Scientist: The target is a PqqD family protein from Sphingomonas: MPAAMASIRYVRAKELLEAKLGDELVALDVEGGHCFGFNAVAADIWQLLDRPIAFDALHHALTGQYEVDADECRAELRSCLADLEAQGLVRIVSGDG

The starting binder is a nanobody, numbered sequentially along its chain: QVQLVESGGGLVQAGGSLRLSCAASGRTESTVFMGWFRQAPGKEREFVAAIVVSGGITYYADSVKGRFTISRDNAKNTVYLQMNSLKPEDTAVYYCAAFGRLSGVYFVSGDTYWGQGTQVTVSS

Structure prediction before any mutation:
């Protein structure tokens, strides 16, 4: 499991129309007709997903930007990515592709 | 909790113009985008134009850029679609949409509201 997980990367699966509201982001999926809200941390995660990125790299970037507990950040990042994937906003790619 | 009423559709000859209106009422304070979509018979609904309520940034589908203009009257909470140089392929039911955000911890799907639609028919 860990070795297979190390090669997994996440990337945006859709292009959205974005509007910033302070530190937060609201985004419109014009194909589906759905609107999504991202709090400040989720908006930063969404920006990092512009290109394929591994979980550990996402985690490293967030702990470098925020004063947060590393284990708590890891749990919240997993939850955020799972929610994004369930909504079809993020897809998983594998390998050194 | 948001009601949208479209008006301004009709029959027009190719090359002509129409102006659609969409009046929003109800609890509109969380609305972030308003826009227009259209659906022709036998086709999927497609995006036409959107406007960000705050600041007025606009977006257009490639098929309507330069011909259609979306605008908003903040005082009336009304969005307009000015359609110029109309073509037969613009024939469709046009729907107004309002897209809001919900409060959330890190990620939420926002509310979407649709009008009942207004028919636009462009004859050759």
């Amino acid at each position: 499991m860990p070795a297979a997980m190390a090669s997994i990367r996440y990337v945006r699966a859709k292009e959205l129309l974005e509007a910033k509201l302070g530190d937060e982001l609201v985004a419109l999926d014009v194909e589906g007709g759905h609107c999504f809200g991202f709090n400040a941390v989720a908006a930063d995660i969404w920006q990092l997903l512009d290109r394929p990125i591994a979980f550990d790299a996402l985690h490293h970037a967030l702990t470098g930007q925020y004063e947060v507990d590393a284990d708590e950040c890891r749990a919240e990042l997993r939850s955020c990515l799972a929610d994004l994937e369930a909504q079809g906003l993020v897809r998983i790619v594998s390998g050194d592709g | 909790q948001v009601q949208l009423v479209e008006s301004g559709g009709g029959l027009v000859q190719a090359g002509g113009s129409l102006r659609l209106s969409c009046a929003a009422s109800g609890r509109t304070e969380s609305t972030v985008f308003m826009g227009w979509f259209r659906q022709a018979p036998g086709k999927e609904r497609e995006f036409v134009a959107a406007i960000v309520v705050s600041g007025g940034i606009t977006y257009y589908a490639d098929s309507v850029k330069g011909r259609f203009t979306i605008s908003r009257d903040n005082a009336k909470n009304t969005v307009y679609l000015q359609m110029n140089s109309l073509k037969p392929e613009d024939t469709a039911v046009y729907y107004c949409a309002a897209f809001g955000r919900l409060s959330g911890v890190y990620f939420v799907s926002g509310d979407t509201y649709w009008g009942q639609g207004t028919q636009v028919t462009v004859s050759s």

How does it sit?

Colleague: Every structure and outcome here is computed, with no binding measurements involved. The binder's CDR3 pairs its backbone with target Cys35, Gly37 and Asn39, while its Tyr106 and Phe107 reach a target helix around Asp83. Binder Phe33, in CDR1, covers a hydrophobic patch including target Ala19, Val26 and Leu28. This design is our initial baseline.

Scientist: Take Phe33 to Gly with Phe107 to Glu. Phe33 covers that patch, and Phe107 lies against target Phe36, Phe38 and Leu84. Is this a worse binder?

Colleague: Yes, it is predicted to bind worse, and no reliable pose emerges. Stripping one ring and putting charge among hydrophobic residues could each hurt.

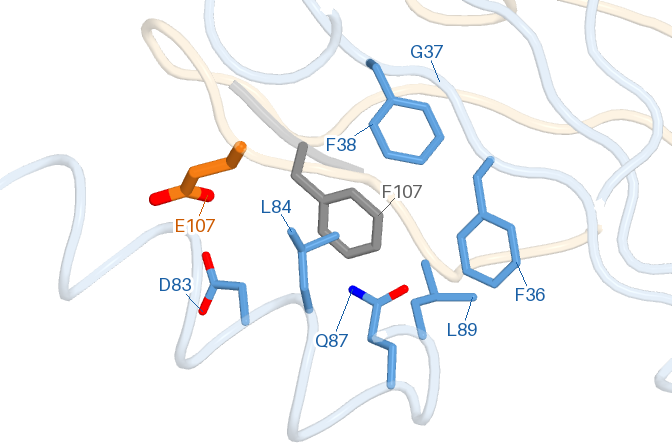
Phe107 to Glu near target Phe36, Phe38 and Leu84, with the old side chain gray, the new orange and target residues blue. In every panel, a dashed line is a polar contact in that particular model; the text goes by what most predictions agree on, which may be fewer bonds.

Scientist: In CDR3, Phe99 touches target Leu28 and Cys35, Tyr106 hydrogen-bonds to Ser79 and Asp83, and Gly110 pairs with Cys35. What's the outcome of Phe99 to Ile, Tyr106 to Gly and Gly110 to Ser?

Colleague: A predicted reduction in binding, with the pose uncertain. Lost aromatic packing may contribute, but no mutation can be singled out.

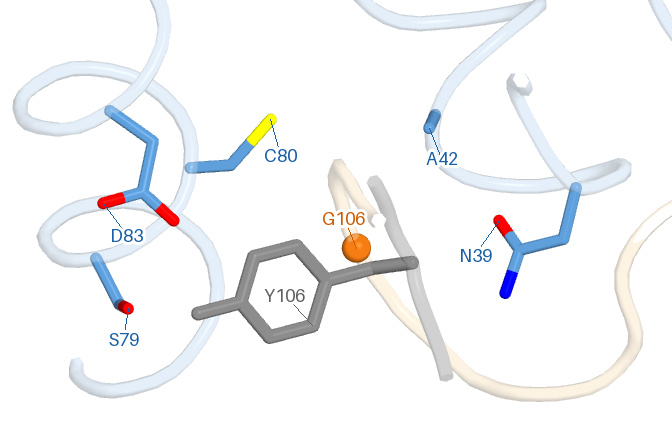
Tyr106 to Gly near target Asn39, Ser79 and Asp83.

Scientist: Binder Val32 touches target Val26, and Tyr106 also rests on Cys80. Do Val32 to His and Tyr106 to Met weaken binding?

Colleague: No, predicted binding is essentially unchanged. His32 adds target Leu21. Met106 keeps the backbone bond to Asn39 and packs against Val41, Ala42 and Cys80, perhaps offsetting the lost hydroxyl bonds.

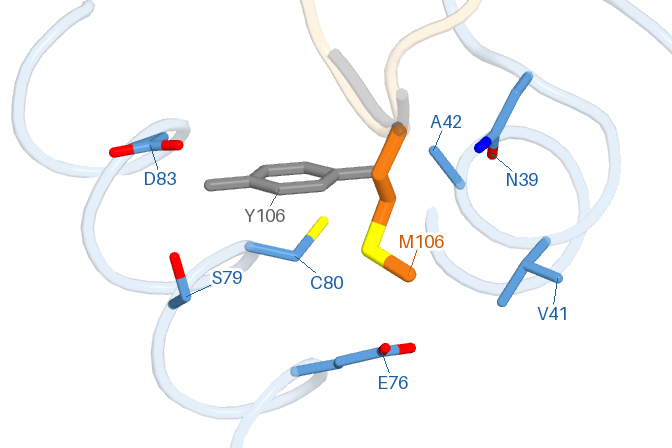
Tyr106 to Met among target Val41, Ala42 and Cys80.

Scientist: Val52, in CDR2, touches target Ala19, and Phe107 spreads from Phe36 to Leu89. With Val52 to Ile and Phe107 to Val, is the complex more or less stable?

Colleague: More stable, as modelled, so this becomes the baseline. Ile52 stays on Ala19, Val107 contacts Phe38 and Leu84, and binder Ser109 gains a hydrogen bond to Gln87. A compact side chain at 107 may seat the loop better, though Ile52 could share the credit.

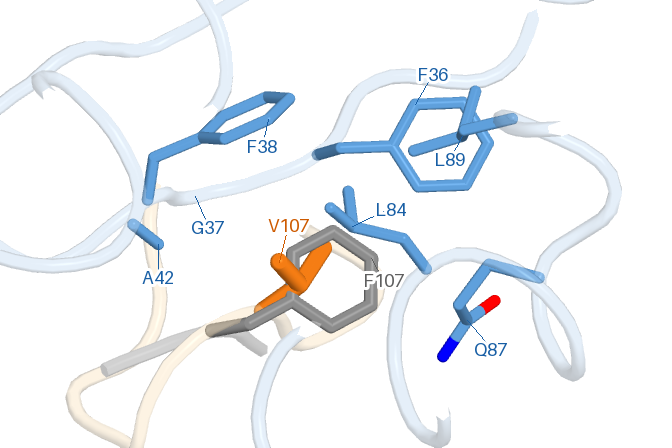
Phe107 to Val beside target Phe38 and Leu84.

Scientist: Ile52 sits on target Ala19, and Gly110 pairs with Cys35. Predict how Ile52 to Tyr with Gly110 to Ser affects complex formation.

Colleague: It is predicted to be strongly disfavoured. Ser110 keeps the pairing, but Tyr52 moves to target Leu21, and binder Phe33 loses Leu17 and Ala27. The bulky ring may displace its neighbour, or serine may strain the loop.

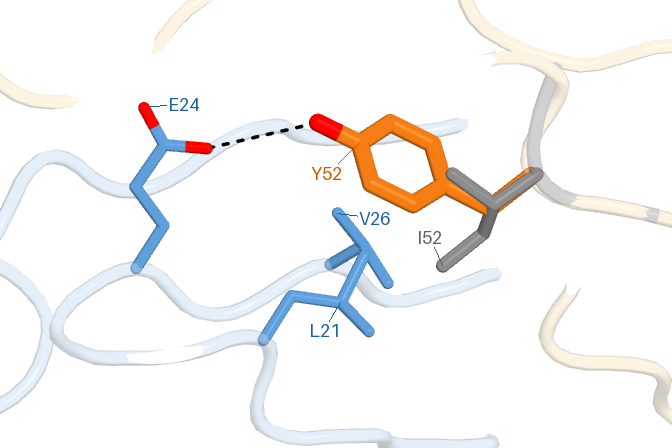
Ile52 to Tyr near target Leu21, Glu24 and Val26, with the old binder laid onto the new pose.

Scientist: Phe99 rests on target Leu28, Gly110 pairs with Cys35, and Thr112 grazes Gly33. Would Phe99 to Tyr, Gly110 to Ala and Thr112 to Ile be a step backward?

Colleague: Yes, a large predicted one, leaving no dependable pose. Each mutation adds bulk near the same target strand, so crowding is plausible.

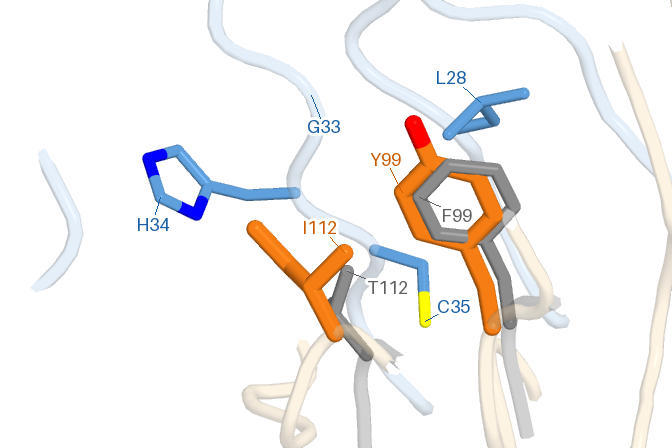
Phe99 to Tyr and Thr112 to Ile near target Leu28, Gly33 and Cys35, with the variant laid onto the earlier design's pose.

Scientist: Ser109 hydrogen-bonds to target Gln87. Is the design a worse binder after Ser109 to Pro?

Colleague: No, it is predicted to bind better and becomes the baseline. Pro109 packs against Gln87, and the backbone of binder Tyr106 gains a hydrogen bond to Asp83. Proline restricts the backbone and may hold CDR3 in its bound shape.

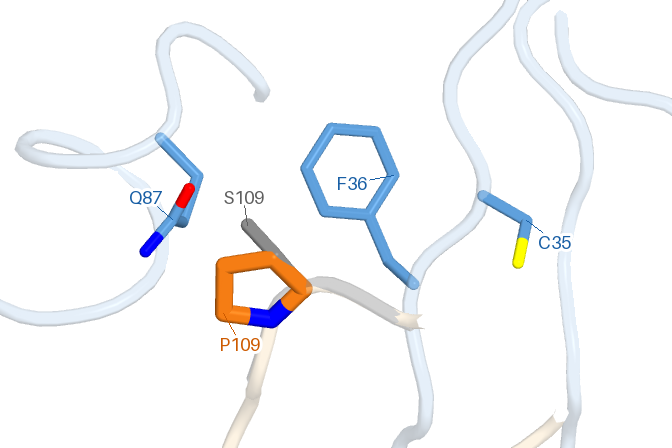
Ser109 to Pro near target Phe36 and Gln87.

Scientist: Val107 contacts target Phe36, Phe38, Asp83 and Leu84, while Thr112 skims Gly33 through Cys35. What comes of Val107 to Ala with Thr112 to Lys?

Colleague: A large reduction in predicted binding. Ala107 loses both phenylalanines, and binder Tyr106 loses its pairing with Asn39. New hydrogen bonds, from Ala107 to Gln87 and Lys112 to target Gly32, apparently don't compensate. Alanine may be too small.

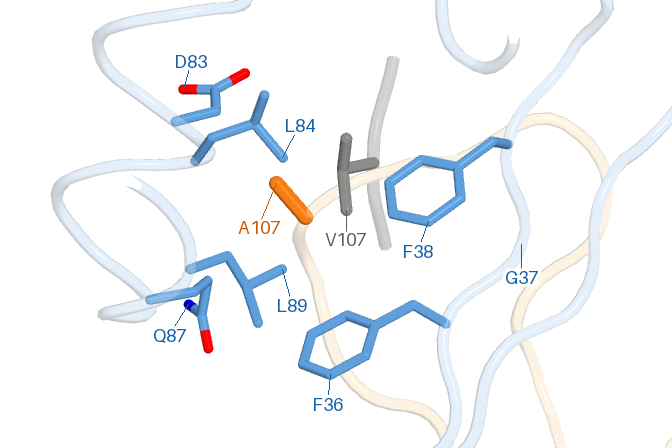
Val107 to Ala near target Phe36, Phe38 and Leu84.

Scientist: Phe33 covers target Ala19 and Val26, Phe99 touches Leu28 and Cys35, and Pro109 meets Gln87. Do Phe33 to Trp, Phe99 to Gly and Pro109 to Leu make a weaker binder?

Colleague: Yes, far weaker in the prediction, with no trustworthy pose. Reshaping the hydrophobic face and freeing the loop could both matter.

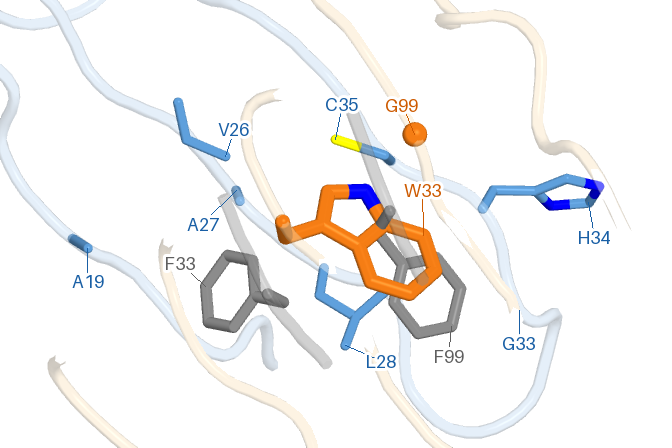
Phe33 to Trp and Phe99 to Gly near target Val26, Leu28 and Cys35.

Scientist: Thr112 only brushes target Gly33 through Cys35. With Thr112 to Ser alone, is the complex more or less stable?

Colleague: About equally stable, as computed, so the baseline stays. Ser112 still skims Gly33, which binder Trp114 now touches. Threonine's methyl seems dispensable.

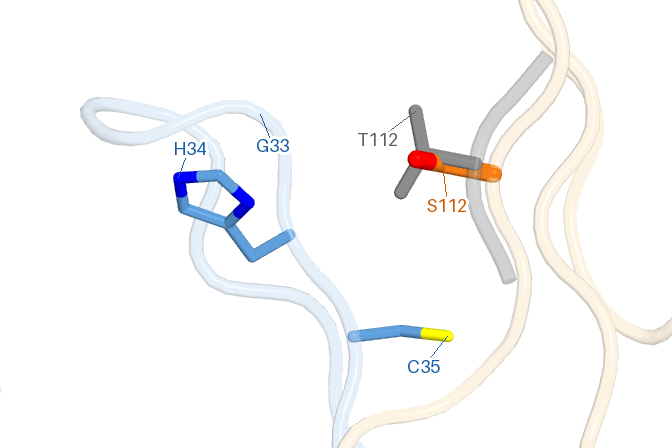
Thr112 to Ser beside target Gly33, His34 and Cys35.

Scientist: Binder Arg101 forms a salt bridge with target Glu24, and Tyr106 lies against Val41, Glu76, Ser79 and Cys80. How do Arg101 to Asn and Tyr106 to Phe affect complex formation?

Colleague: It is predicted to be heavily disfavoured. Asn101 touches Leu21 and Val26 but cannot form the salt bridge. Phe106 loses Val41 and the backbone bond to Asp83. Since methionine at 106 was tolerated in an earlier pair, I suspect the lost charge, without proof.

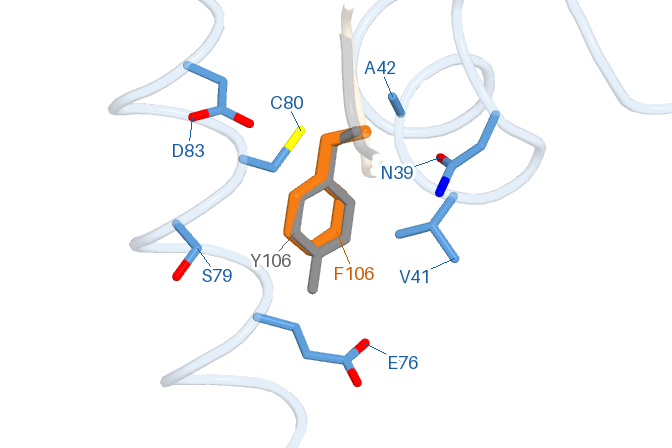
Tyr106 to Phe near target Val41, Glu76, Ser79 and Cys80.

Scientist: Binder Ala50 hardly reaches target Leu17 and Leu28, while Val107 nestles against Phe38 and Leu84. Are Ala50 to Gly and Val107 to Gly a step backward?

Colleague: Yes, predicted binding falls sharply and the pose is unresolved. Glycine at 107 probably leaves a hydrophobic gap, and both mutations add flexibility.

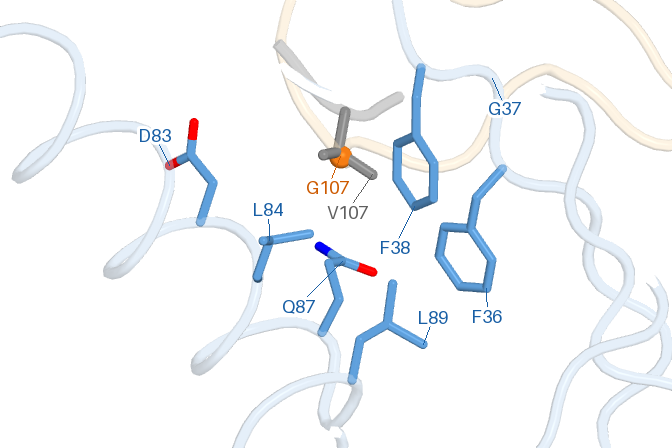
Val107 to Gly near target Phe38, Asp83 and Leu84.

Scientist: Val108 pairs with target Gly37 through its backbone. Does Val108 to Ser give a worse binder?

Colleague: Yes, it is expected to bind worse. The pairing survives, but binder Tyr106 loses its backbone bond to Asp83. Branched valine favours an extended backbone, so it may brace the loop.

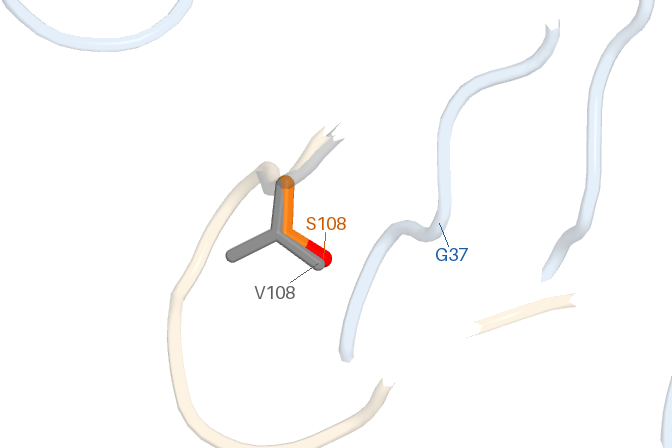
Val108 to Ser beside target Gly37.

Scientist: Binder Ser103 has no lasting target contact, Val105 grazes Asn39 and Asp83, and Thr112 skims Gly33. What's the outcome of Ser103 to Arg, Val105 to Asp and Thr112 to Ser?

Colleague: A predicted improvement, and the new baseline. Arg103 joins Arg101 in a salt bridge to target Glu24, Asp105 hydrogen-bonds to Asn39, and Ser112 to the backbone of Gly33. Ser112 alone made little difference, so the other mutations probably matter more, though neither is isolated.

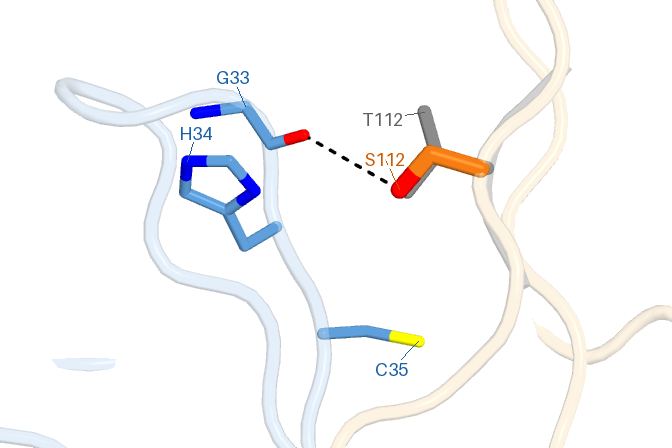
Thr112 to Ser next to target Gly33, His34 and Cys35.

Scientist: Val107 touches target Phe38 and Leu84, and its backbone bonds to Asp83. Does Val107 to Ile weaken binding?

Colleague: Yes, greatly, in the prediction. Ile107 adds contacts with Phe36 and Ala42, but its backbone bond to Asp83 goes, as do those from binder Tyr106 to Asp83 and Asp105 to Asn39. The extra carbon seems to lever the loop out of place.

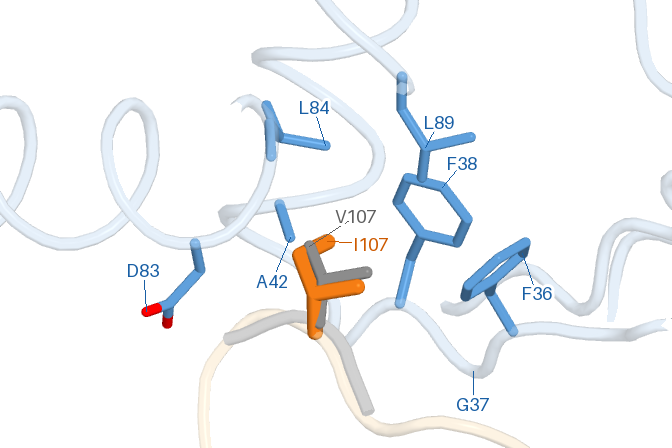
Val107 to Ile among target Phe36, Phe38, Ala42 and Leu84.

Scientist: Ser54, in CDR2, makes no consistent target contact. With Ser54 to Ala, is the complex more or less stable?

Colleague: The modelled stability is about the same, and the baseline stands. Alanine also stays clear of the target, which likely explains it.

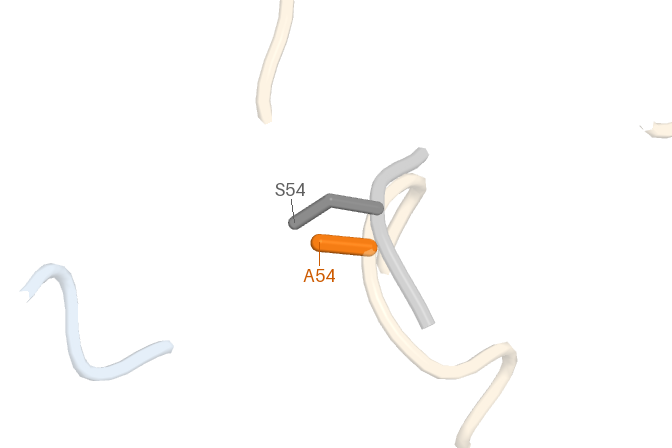
Ser54 to Ala, with no target residue close enough to draw.

Scientist: Binder Val32 touches target Val26, Phe33 spans Leu17 to Ala19 and Val26 to Leu28, and Tyr59 meets Leu17. Predict complex formation after Val32 to Ser, Phe33 to Tyr and Tyr59 to Phe.

Colleague: It is predicted to be strongly disfavoured. Phe59 keeps Leu17, but Ser32 scarcely reaches Val26. Tyr33 hydrogen-bonds to the backbones of Leu17 and Val26 and leaves Ala19. Binder Arg103 and Asp105 lose their bonds to Glu24 and Asn39, suggesting that polar groups at this patch shift the whole binder.

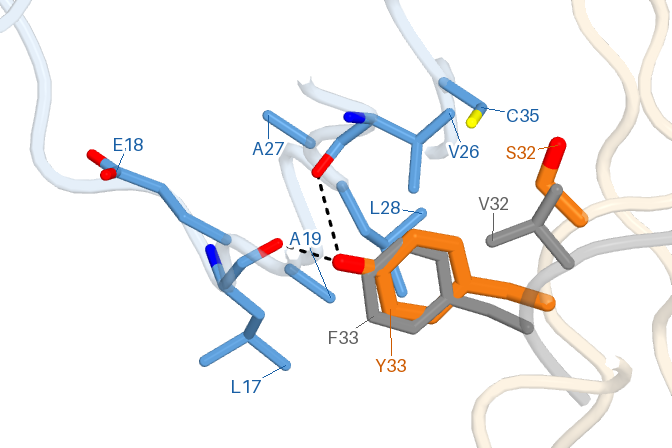
Phe33 to Tyr and Val32 to Ser near target Leu17, Ala19, Val26 and Leu28.

Scientist: Which design is best overall?

Colleague: The one carrying Ile52, Arg103, Asp105, Val107, Pro109 and Ser112. It has a confidently modelled interface and is predicted to bind far better than the start: QVQLVESGGGLVQAGGSLRLSCAASGRTESTVFMGWFRQAPGKEREFVAAIIVSGGITYYADSVKGRFTISRDNAKNTVYLQMNSLKPEDTAVYYCAAFGRLRGDYVVPGDSYWGQGTQVTVSS

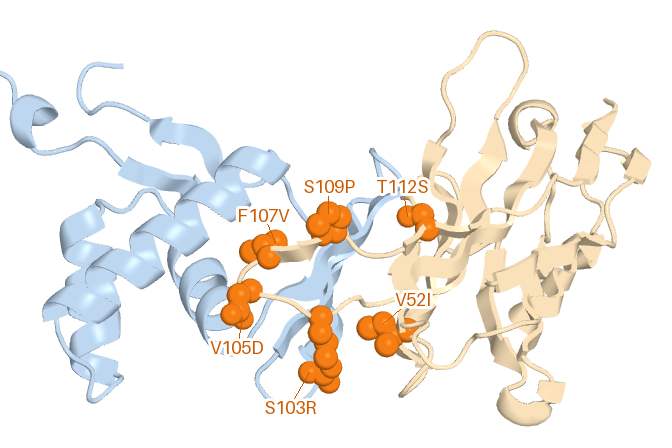
The whole final complex, with the target pale blue, the binder pale orange and side chains that differ from the start as orange spheres.

Scientist: So what does this target want from a binder?

Colleague: The predictions favor a firm CDR3 whose positions 106, 108 and 110 pair with the target's backbone at Asn39, Gly37 and Cys35, supported by Val108 and Pro109. Position 107 suits valine against target Phe38 and Leu84, and position 106 a sizeable side chain such as tyrosine along the helix.

They also favor phenylalanines at binder 33 and 99 over the patch around target Leu28, an aliphatic residue at 52 on Ala19, arginines at 101 and 103 facing Glu24, and aspartate at 105 beside Asn39. Much of that rests on combined mutations.

The clearest things to avoid are isoleucine at 107 and serine at 108. Designs that shrink 107 below valine or replace Phe33, Phe99 or Gly110 also fare worse in the predictions, though always alongside other changes.